Editing a nanobody against 3-dehydroquinate dehydratase

The target, 3-dehydroquinate dehydratase: MSRLLLLNGPNLGILGQREPEVYGKATLADIEAAVAQEVKDNGWDVVSVQRESEGELIQAIQSNYDTVGAIVNPGALMIAGWSLRDALANYPRPWIEVHLSNVWAREQFRHESVIAPLASGIVVGLGAYGYELAARALLNLTRD

The starting nanobody: EVQLVESGGGLVQAGGSLRLSCVASGITVRESLLAWYRQPPGNERDWVATIFDTSIYYADSVKGRFTVSRDNAKNTLYLQMNSLEPEDTATYYCWDYFSDIWGQGTLVTVSS

The site lay across two helical stretches of the target, one carrying Ala76, Ile79 and Ala80 and the other Gln108 and Phe109, with loops alongside. Target Phe109 was surrounded by the nanobody's Leu33 in CDR1, Thr50 and Tyr57 in CDR2, Trp95 and Tyr97 in CDR3, and framework Trp47. Binder Phe52 and Phe98 rested against target Ala80, while framework Tyr37 hydrogen-bonded to target Glu107.

Numbering runs sequentially along each chain and follows no antibody scheme, and every edit was to the nanobody. All structures and effects described here were computed, not measured.

The first candidate changed Tyr58 to Thr and Tyr97 to Phe, and it scored below the starting design. Position 58 in CDR2 only grazed target Gln108 with either side chain, and Phe97 kept the tyrosine's packing against target Ala76, Ile79 and Phe109. The contacts therefore did not explain the loss.

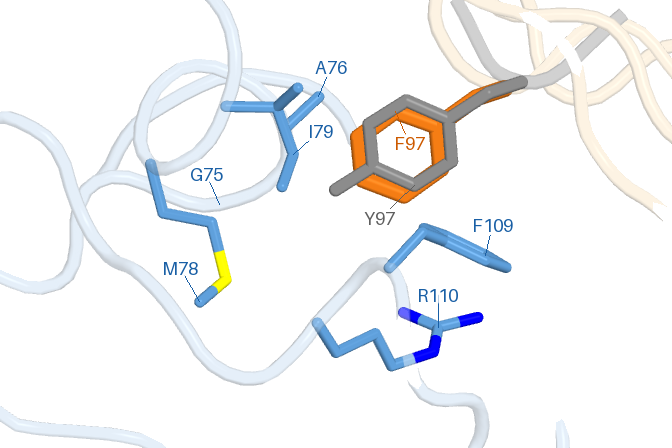
Tyr97 to Phe near target Ala76, Ile79 and Phe109, with the old side chain gray, the new one orange and target residues blue. Here and below, any dashes link polar atoms that lie close in one sampled model; only those that persist from model to model count as bonds in the text.

Thr50 to Phe with Tyr57 to Trp was strongly disfavored by the calculation. Both original residues lay against target Phe109, and Tyr57 also met target Gln108. The variant could not be placed with confidence, but two enlarged side chains may have crowded an already well-surrounded ring.

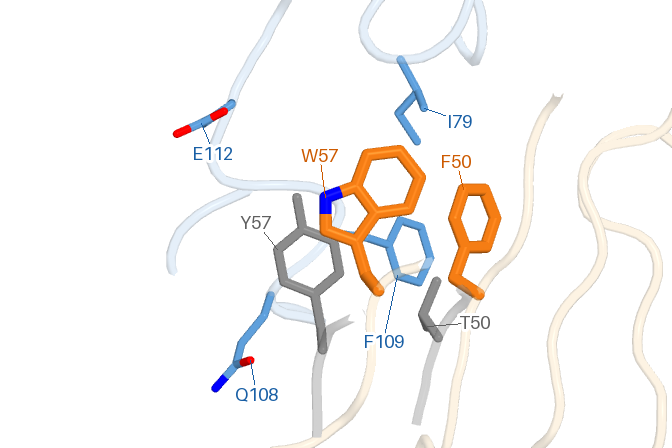
Tyr57 to Trp and Thr50 to Phe, with target Ile79, Gln108, Phe109 and Glu112.

Changing Tyr58 to Phe and Phe98 to Gly reduced predicted binding, and no reliable pose emerged. Glycine removed the ring that had covered target Ala80 and probably loosened CDR3. That seemed a likelier cause than losing a hydroxyl at the peripheral position 58, though the edits were not separated.

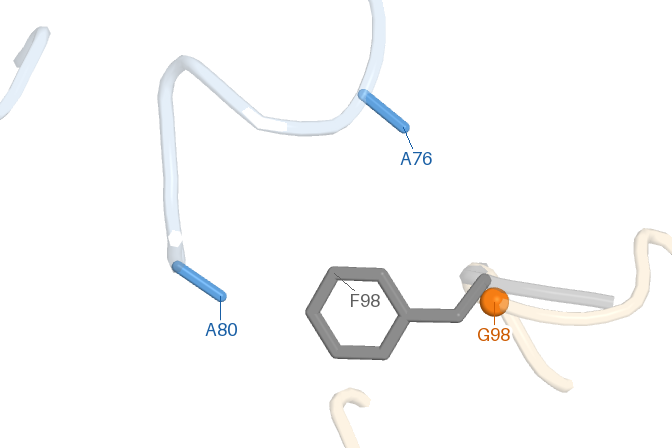
Phe98 to Gly, laid onto the earlier design's pose, with target Ala76 and Ala80.

The next candidate combined Thr50 to Leu, Ser55 to Asp, Tyr97 to Trp and Asp100 to Asn, and predicted binding improved over the start. Leu50 stayed on target Phe109, now offering it a wholly nonpolar side chain. Trp97 kept the tyrosine's partners, spread its larger ring to target Met78 and Arg110, and made a backbone hydrogen bond to target Asn11. Asp55 in CDR2, like the serine, had no stable partner, while Asn100 in CDR3 came within light contact of target Asn11 and Arg18.

The neighbors shifted too. Binder Phe98 gained its own backbone hydrogen bond to target Asn11 and packing against Leu77, whereas binder Leu33 and Trp95 eased off target Phe109, and Tyr57 off target Gln108. The broader CDR3 footprint was a plausible source of the gain, but no single edit could be credited. All four were carried forward.

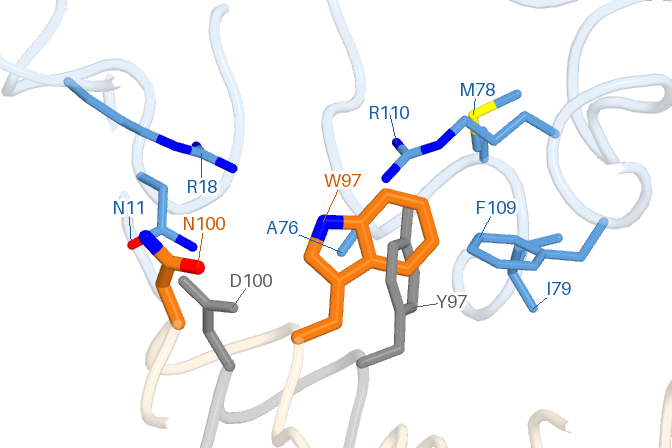
Tyr97 to Trp and Asp100 to Asn, with target Asn11, Arg18, Met78, Phe109 and Arg110.

On that background, Phe52 to Tyr with Tyr57 to Arg gave a better predicted binder. Phe52 had by then been resting on target Ala80 alone, and Tyr52 reached Ala76 and Ile79 as well. Where Tyr57 had simply leaned on target Phe109, Arg57 lay against Ile79 and Phe109 and hydrogen-bonded to the target backbone at Ile79, Phe109 and Glu112. Arginine suits such a spot, since its aliphatic stem can cover nonpolar groups while its guanidinium donates to several carbonyls.

Elsewhere, binder Asp55 now met target Ala80 and hydrogen-bonded to Trp82, and binder Asn100 bonded to target Glu19. Trp97 gave up its bond to target Asn11 and its packing with Met78 and Ile79. With both edits kept, this became the best design so far.

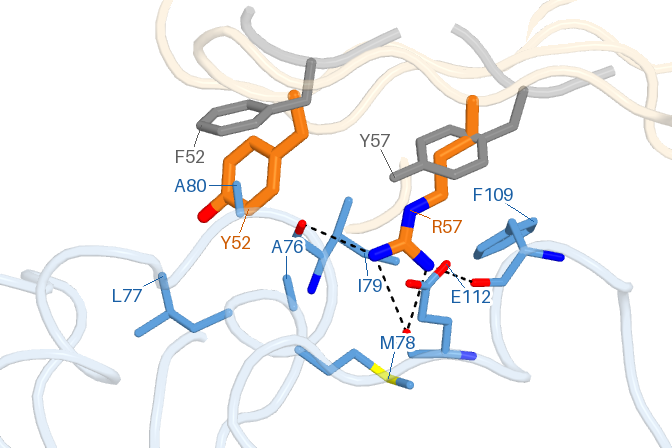
Tyr57 to Arg and Phe52 to Tyr, with target Ala76, Ile79, Ala80, Phe109 and Glu112.

Ala59 to Asn with Phe98 to Glu was expected to reduce affinity sharply. Ala59 in CDR2 had only brushed target Gln108, but Phe98 now sat against target Pro10, Asn11 and Ala76, keeping its backbone bond to Asn11. No trustworthy pose was found, perhaps because a carboxylate is a poor substitute for a ring against proline and alanine.

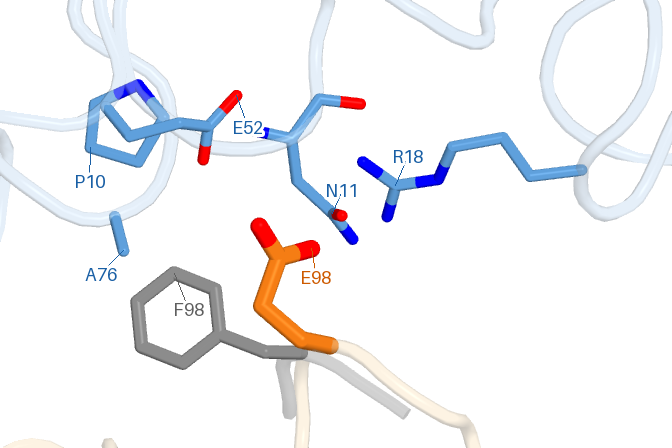
Phe98 to Glu, overlaid on the earlier design's pose, with target Pro10, Asn11, Arg18 and Ala76.

A candidate carrying Leu50 to Thr, Asp55 to Trp, Arg57 to Tyr and Ala59 to Asn scored far below the best design so far. Its placement was uncertain. Tyrosine could hardly reproduce the arginine's bonds to the target backbone, and a bulky Trp55 may have fitted badly beside target Ala80 and Trp82.

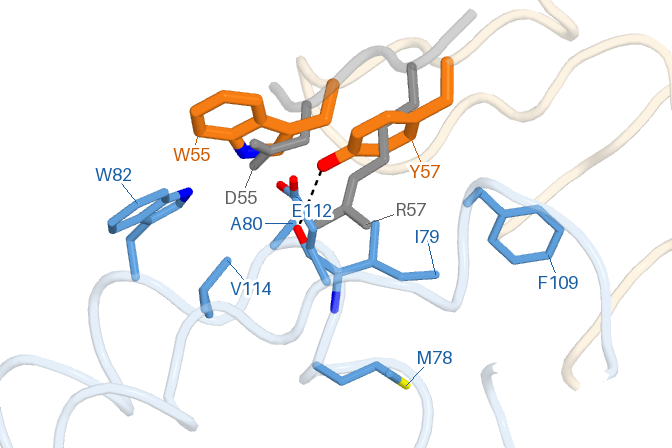
Arg57 to Tyr and Asp55 to Trp, with target Ile79, Ala80, Trp82, Phe109 and Glu112.

With just Leu50 to Thr and Arg57 to Tyr, both returns to the starting residues, predicted binding was again greatly reduced. Each still touched target Phe109, but position 57 lost its hydrogen bonds to the target backbone and its contact with Ile79. Binder Tyr52 also left target Ala76, and the bonds from binder Asp55 to target Trp82 and from framework Asp60 to target Gln108 disappeared. Covering target Phe109 was apparently not enough to hold the surrounding contacts together.

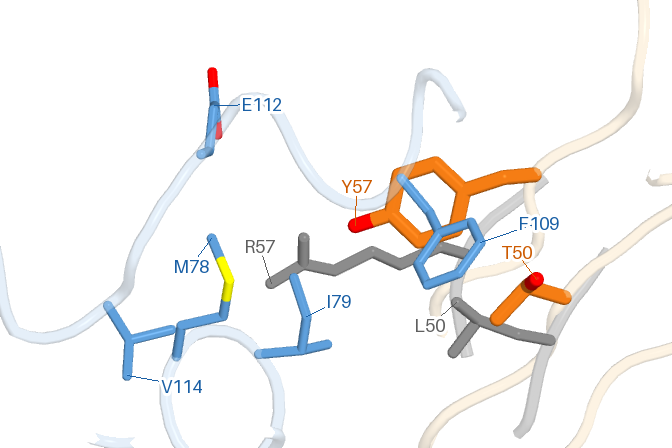
Arg57 to Tyr and Leu50 to Thr, with target Ile79, Phe109 and Glu112.

The calculation heavily disfavored Leu33 to Arg with Asp55 to Glu, and it settled on no clear binding mode. Leu33 had been lying against target Ile79, so arginine would have brought a charge onto a hydrophobic patch. The longer acid at position 55 may also have been out of register with target Trp82.

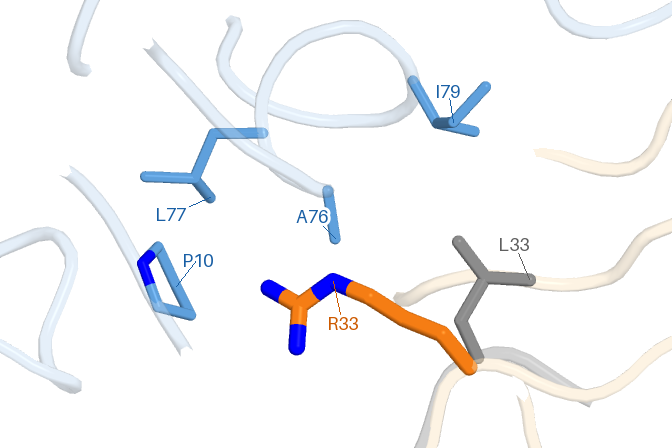
Leu33 to Arg, laid onto the earlier design's pose, with target Pro10, Ala76, Leu77 and Ile79.

Leu33 to Phe with Arg57 to Glu made a much poorer predicted binder. Phe33 actually widened its contacts, adding target Ala76 and Phe109 to Ile79. Glu57, however, held no lasting contact, binder Tyr52 came off target Ile79, and Asp55 lost its bond to target Trp82. A carboxylate cannot donate to backbone carbonyls, and the added packing presumably could not make up for that.

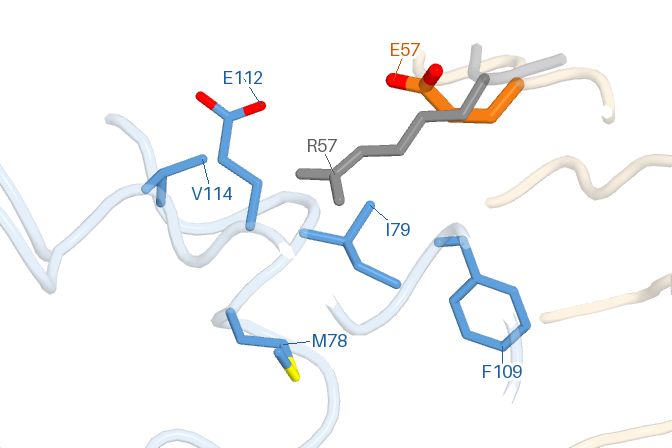
Arg57 to Glu, with target Met78, Ile79, Phe109 and Glu112.

Changing Leu50 to Met and Arg57 to His was expected to weaken binding greatly, and the complex could not be modelled reliably. Methionine preserved the nonpolar character facing target Phe109. Histidine is shorter than arginine and mostly neutral, so it probably could not span the same target backbone groups, although either edit may have contributed.

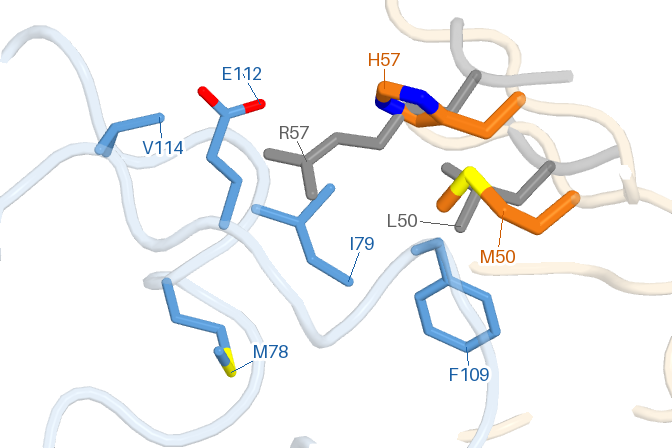
Arg57 to His and Leu50 to Met, with target Ile79, Phe109 and Glu112.

Next came Asp53 to Glu, Asp55 to Ile, Arg57 to Glu and Ser99 to Gly, which together scored far below the best design so far. Position 53 in CDR2 still only skimmed target Ala80, and position 99 in CDR3 still had no steady partner. Ile55 traded the bond to target Trp82 for packing across Ile79 and Ala80. Glu57 was again disengaged, and binder Leu33 and Tyr52 lost target Ile79, although Trp97 regained it. The missing arginine was the likeliest explanation.

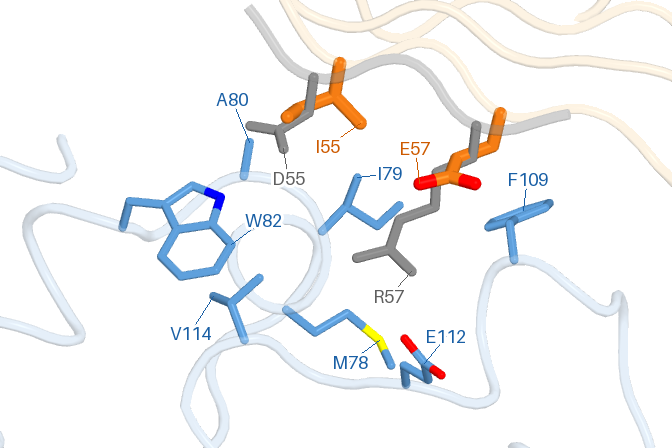
Arg57 to Glu and Asp55 to Ile, with target Ile79, Ala80, Trp82, Phe109 and Glu112.

For Leu33 to Glu with Asn100 to Ser, predicted binding fell steeply, leaving no dependable pose to inspect. Glutamate would have put a charge beside target Ile79, and serine may have been too short to keep the asparagine's hydrogen bond to target Glu19.

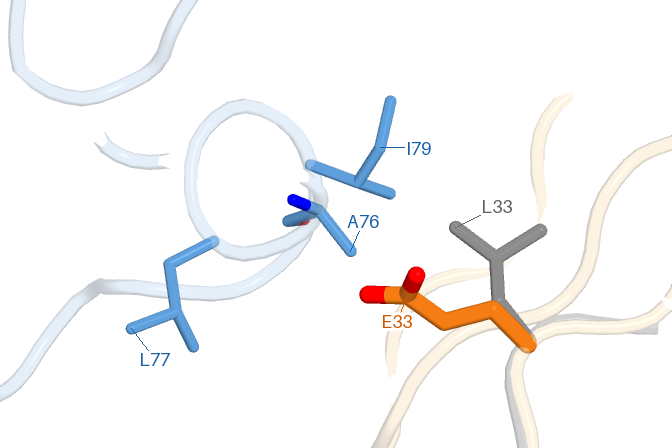
Leu33 to Glu, overlaid on the earlier design's pose, with target Ala76, Leu77 and Ile79.

The combination of Leu33 to Phe, Tyr52 to Leu, Asp55 to Glu and Phe98 to Leu was strongly disfavored by the calculation. All four original residues had touched the target stretch from Ala76 to Trp82. Reshaping so much of that face may have spoiled the fit, but with the pose in doubt the loss could not be apportioned.

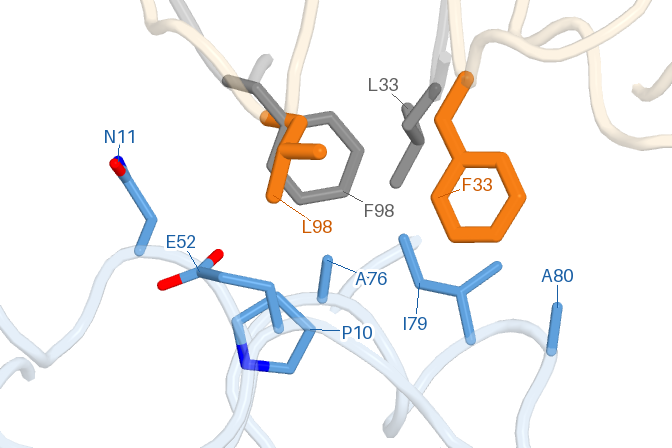
Phe98 to Leu and Leu33 to Phe, with target Pro10, Asn11, Ala76 and Ile79.

Trp95 to Gly with Phe98 to Leu also gave a far poorer predicted binder, with no well-defined complex. Trp95 had made only glancing contact with target Phe109 and Arg110, but it may have supported the base of CDR3. Leucine at 98, though hydrophobic, lacked the flat ring that had lain against target Pro10 and Asn11.

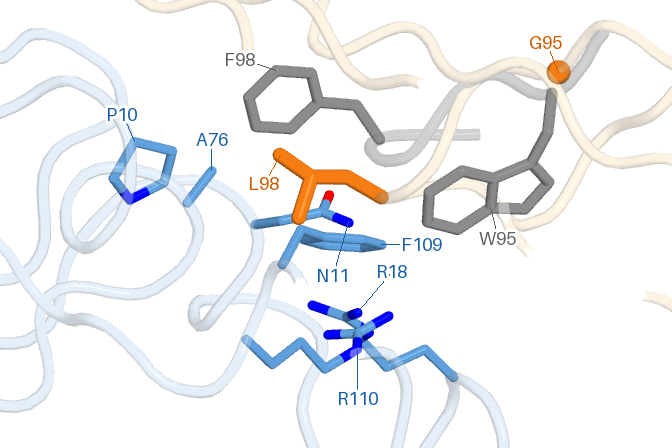
Phe98 to Leu and Trp95 to Gly, laid onto the earlier design's pose, with target Pro10, Asn11, Phe109 and Arg110.

Pairing Phe98 to Leu with Asn100 to Phe greatly reduced expected affinity, and the docking geometry was unresolved. Phenylalanine at 100 had no side-chain donor for target Glu19, so both edits may have loosened the hold of CDR3 on the target loops. Every candidate with Leu98 fared badly, although none carried it alone.

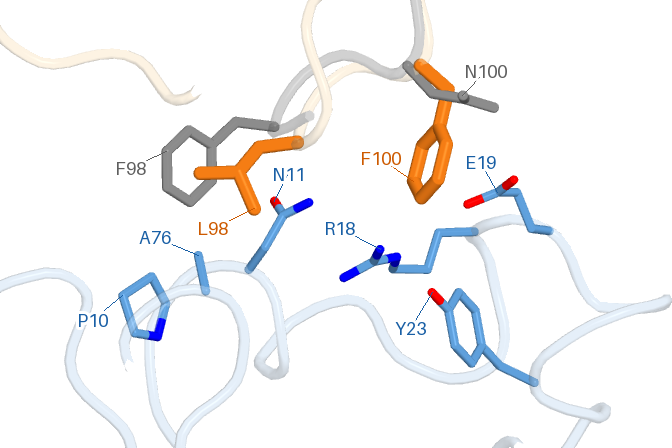
Phe98 to Leu and Asn100 to Phe, overlaid on the earlier design's pose, with target Pro10, Asn11, Arg18 and Glu19.

Leu33 to Ile with Trp95 to Leu scored far below the best design so far and could not be positioned confidently. The earlier contacts, Leu33 with target Ile79 and a light touch from Trp95, hardly explained so large a drop. Branching at 33 or lost bulk at 95 may have disturbed the nanobody's own packing.

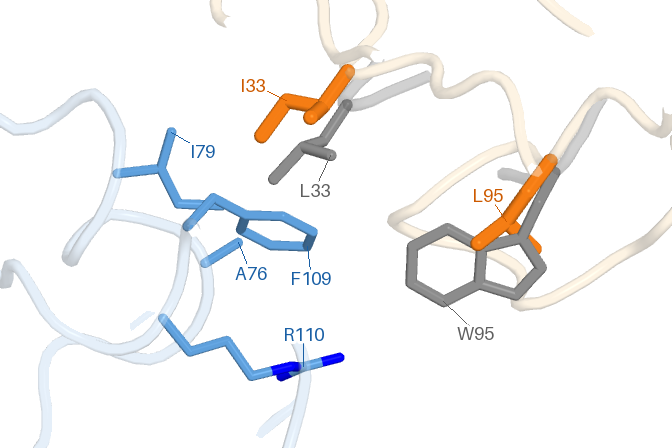
Leu33 to Ile and Trp95 to Leu, with target Ala76, Ile79, Phe109 and Arg110.

Asp55 to Val with Tyr58 to Asp was favored by the calculation over the best design so far. Val55 stayed against target Ala80 and gave up the hydrogen bond to Trp82, which was thus dispensable here. Asp58 brushed target Gln108, whereas Tyr58 had by then no steady contact. A small nonpolar group may cost less to bury beside alanine than a carboxylate does, but the two edits were not isolated. Both were kept.

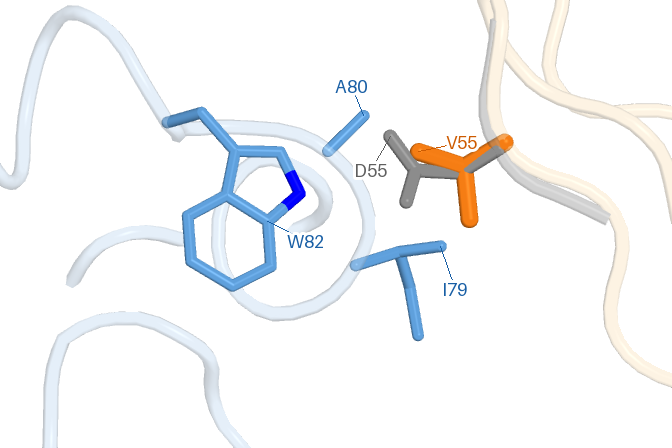
Asp55 to Val, with target Ile79, Ala80 and Trp82.

That candidate was the best overall, scoring far above the start with a confidently predicted interface. It differed from the starting nanobody by Leu50, Tyr52, Val55, Arg57, Asp58, Trp97 and Asn100.

Its sequence: EVQLVESGGGLVQAGGSLRLSCVASGITVRESLLAWYRQPPGNERDWVALIYDTVIRDADSVKGRFTVSRDNAKNTLYLQMNSLEPEDTATYYCWDWFSNIWGQGTLVTVSS

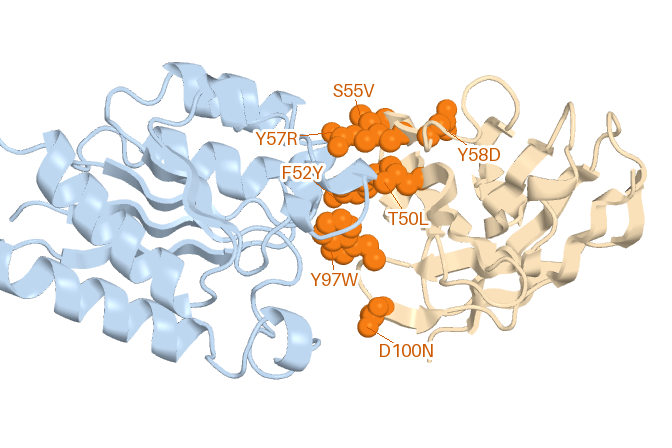
The whole final complex, with the target pale blue, the binder pale orange and side chains that differ from the start as orange spheres.

Against this target, the predictions favored a closely fitted hydrophobic face with well-placed hydrogen bonds. Binder Trp47, Leu50 and Trp97 enclosed target Phe109, while Leu33, the aromatic Tyr52 and a small nonpolar Val55 covered the target helix at Ala76, Ile79 and Ala80. Position 57 did best with arginine, a long donor able to reach the target backbone at Ile79, Phe109 and Glu112. In CDR3, the preference was for an aromatic ring at 98 against target Pro10 and Asn11 and an amide at 100 for target Glu19. Framework Tyr37 and Asp60 added hydrogen bonds to target Glu107 and Gln108.

The predictions disfavored candidates that replaced binder Arg57 with Tyr, His or Glu, put a charge at 33 or 98, shrank Trp95 or Phe98, or enlarged 50 and 57 together with aromatic rings. Because edits always came in groups, each of these preferences is an inference from combinations.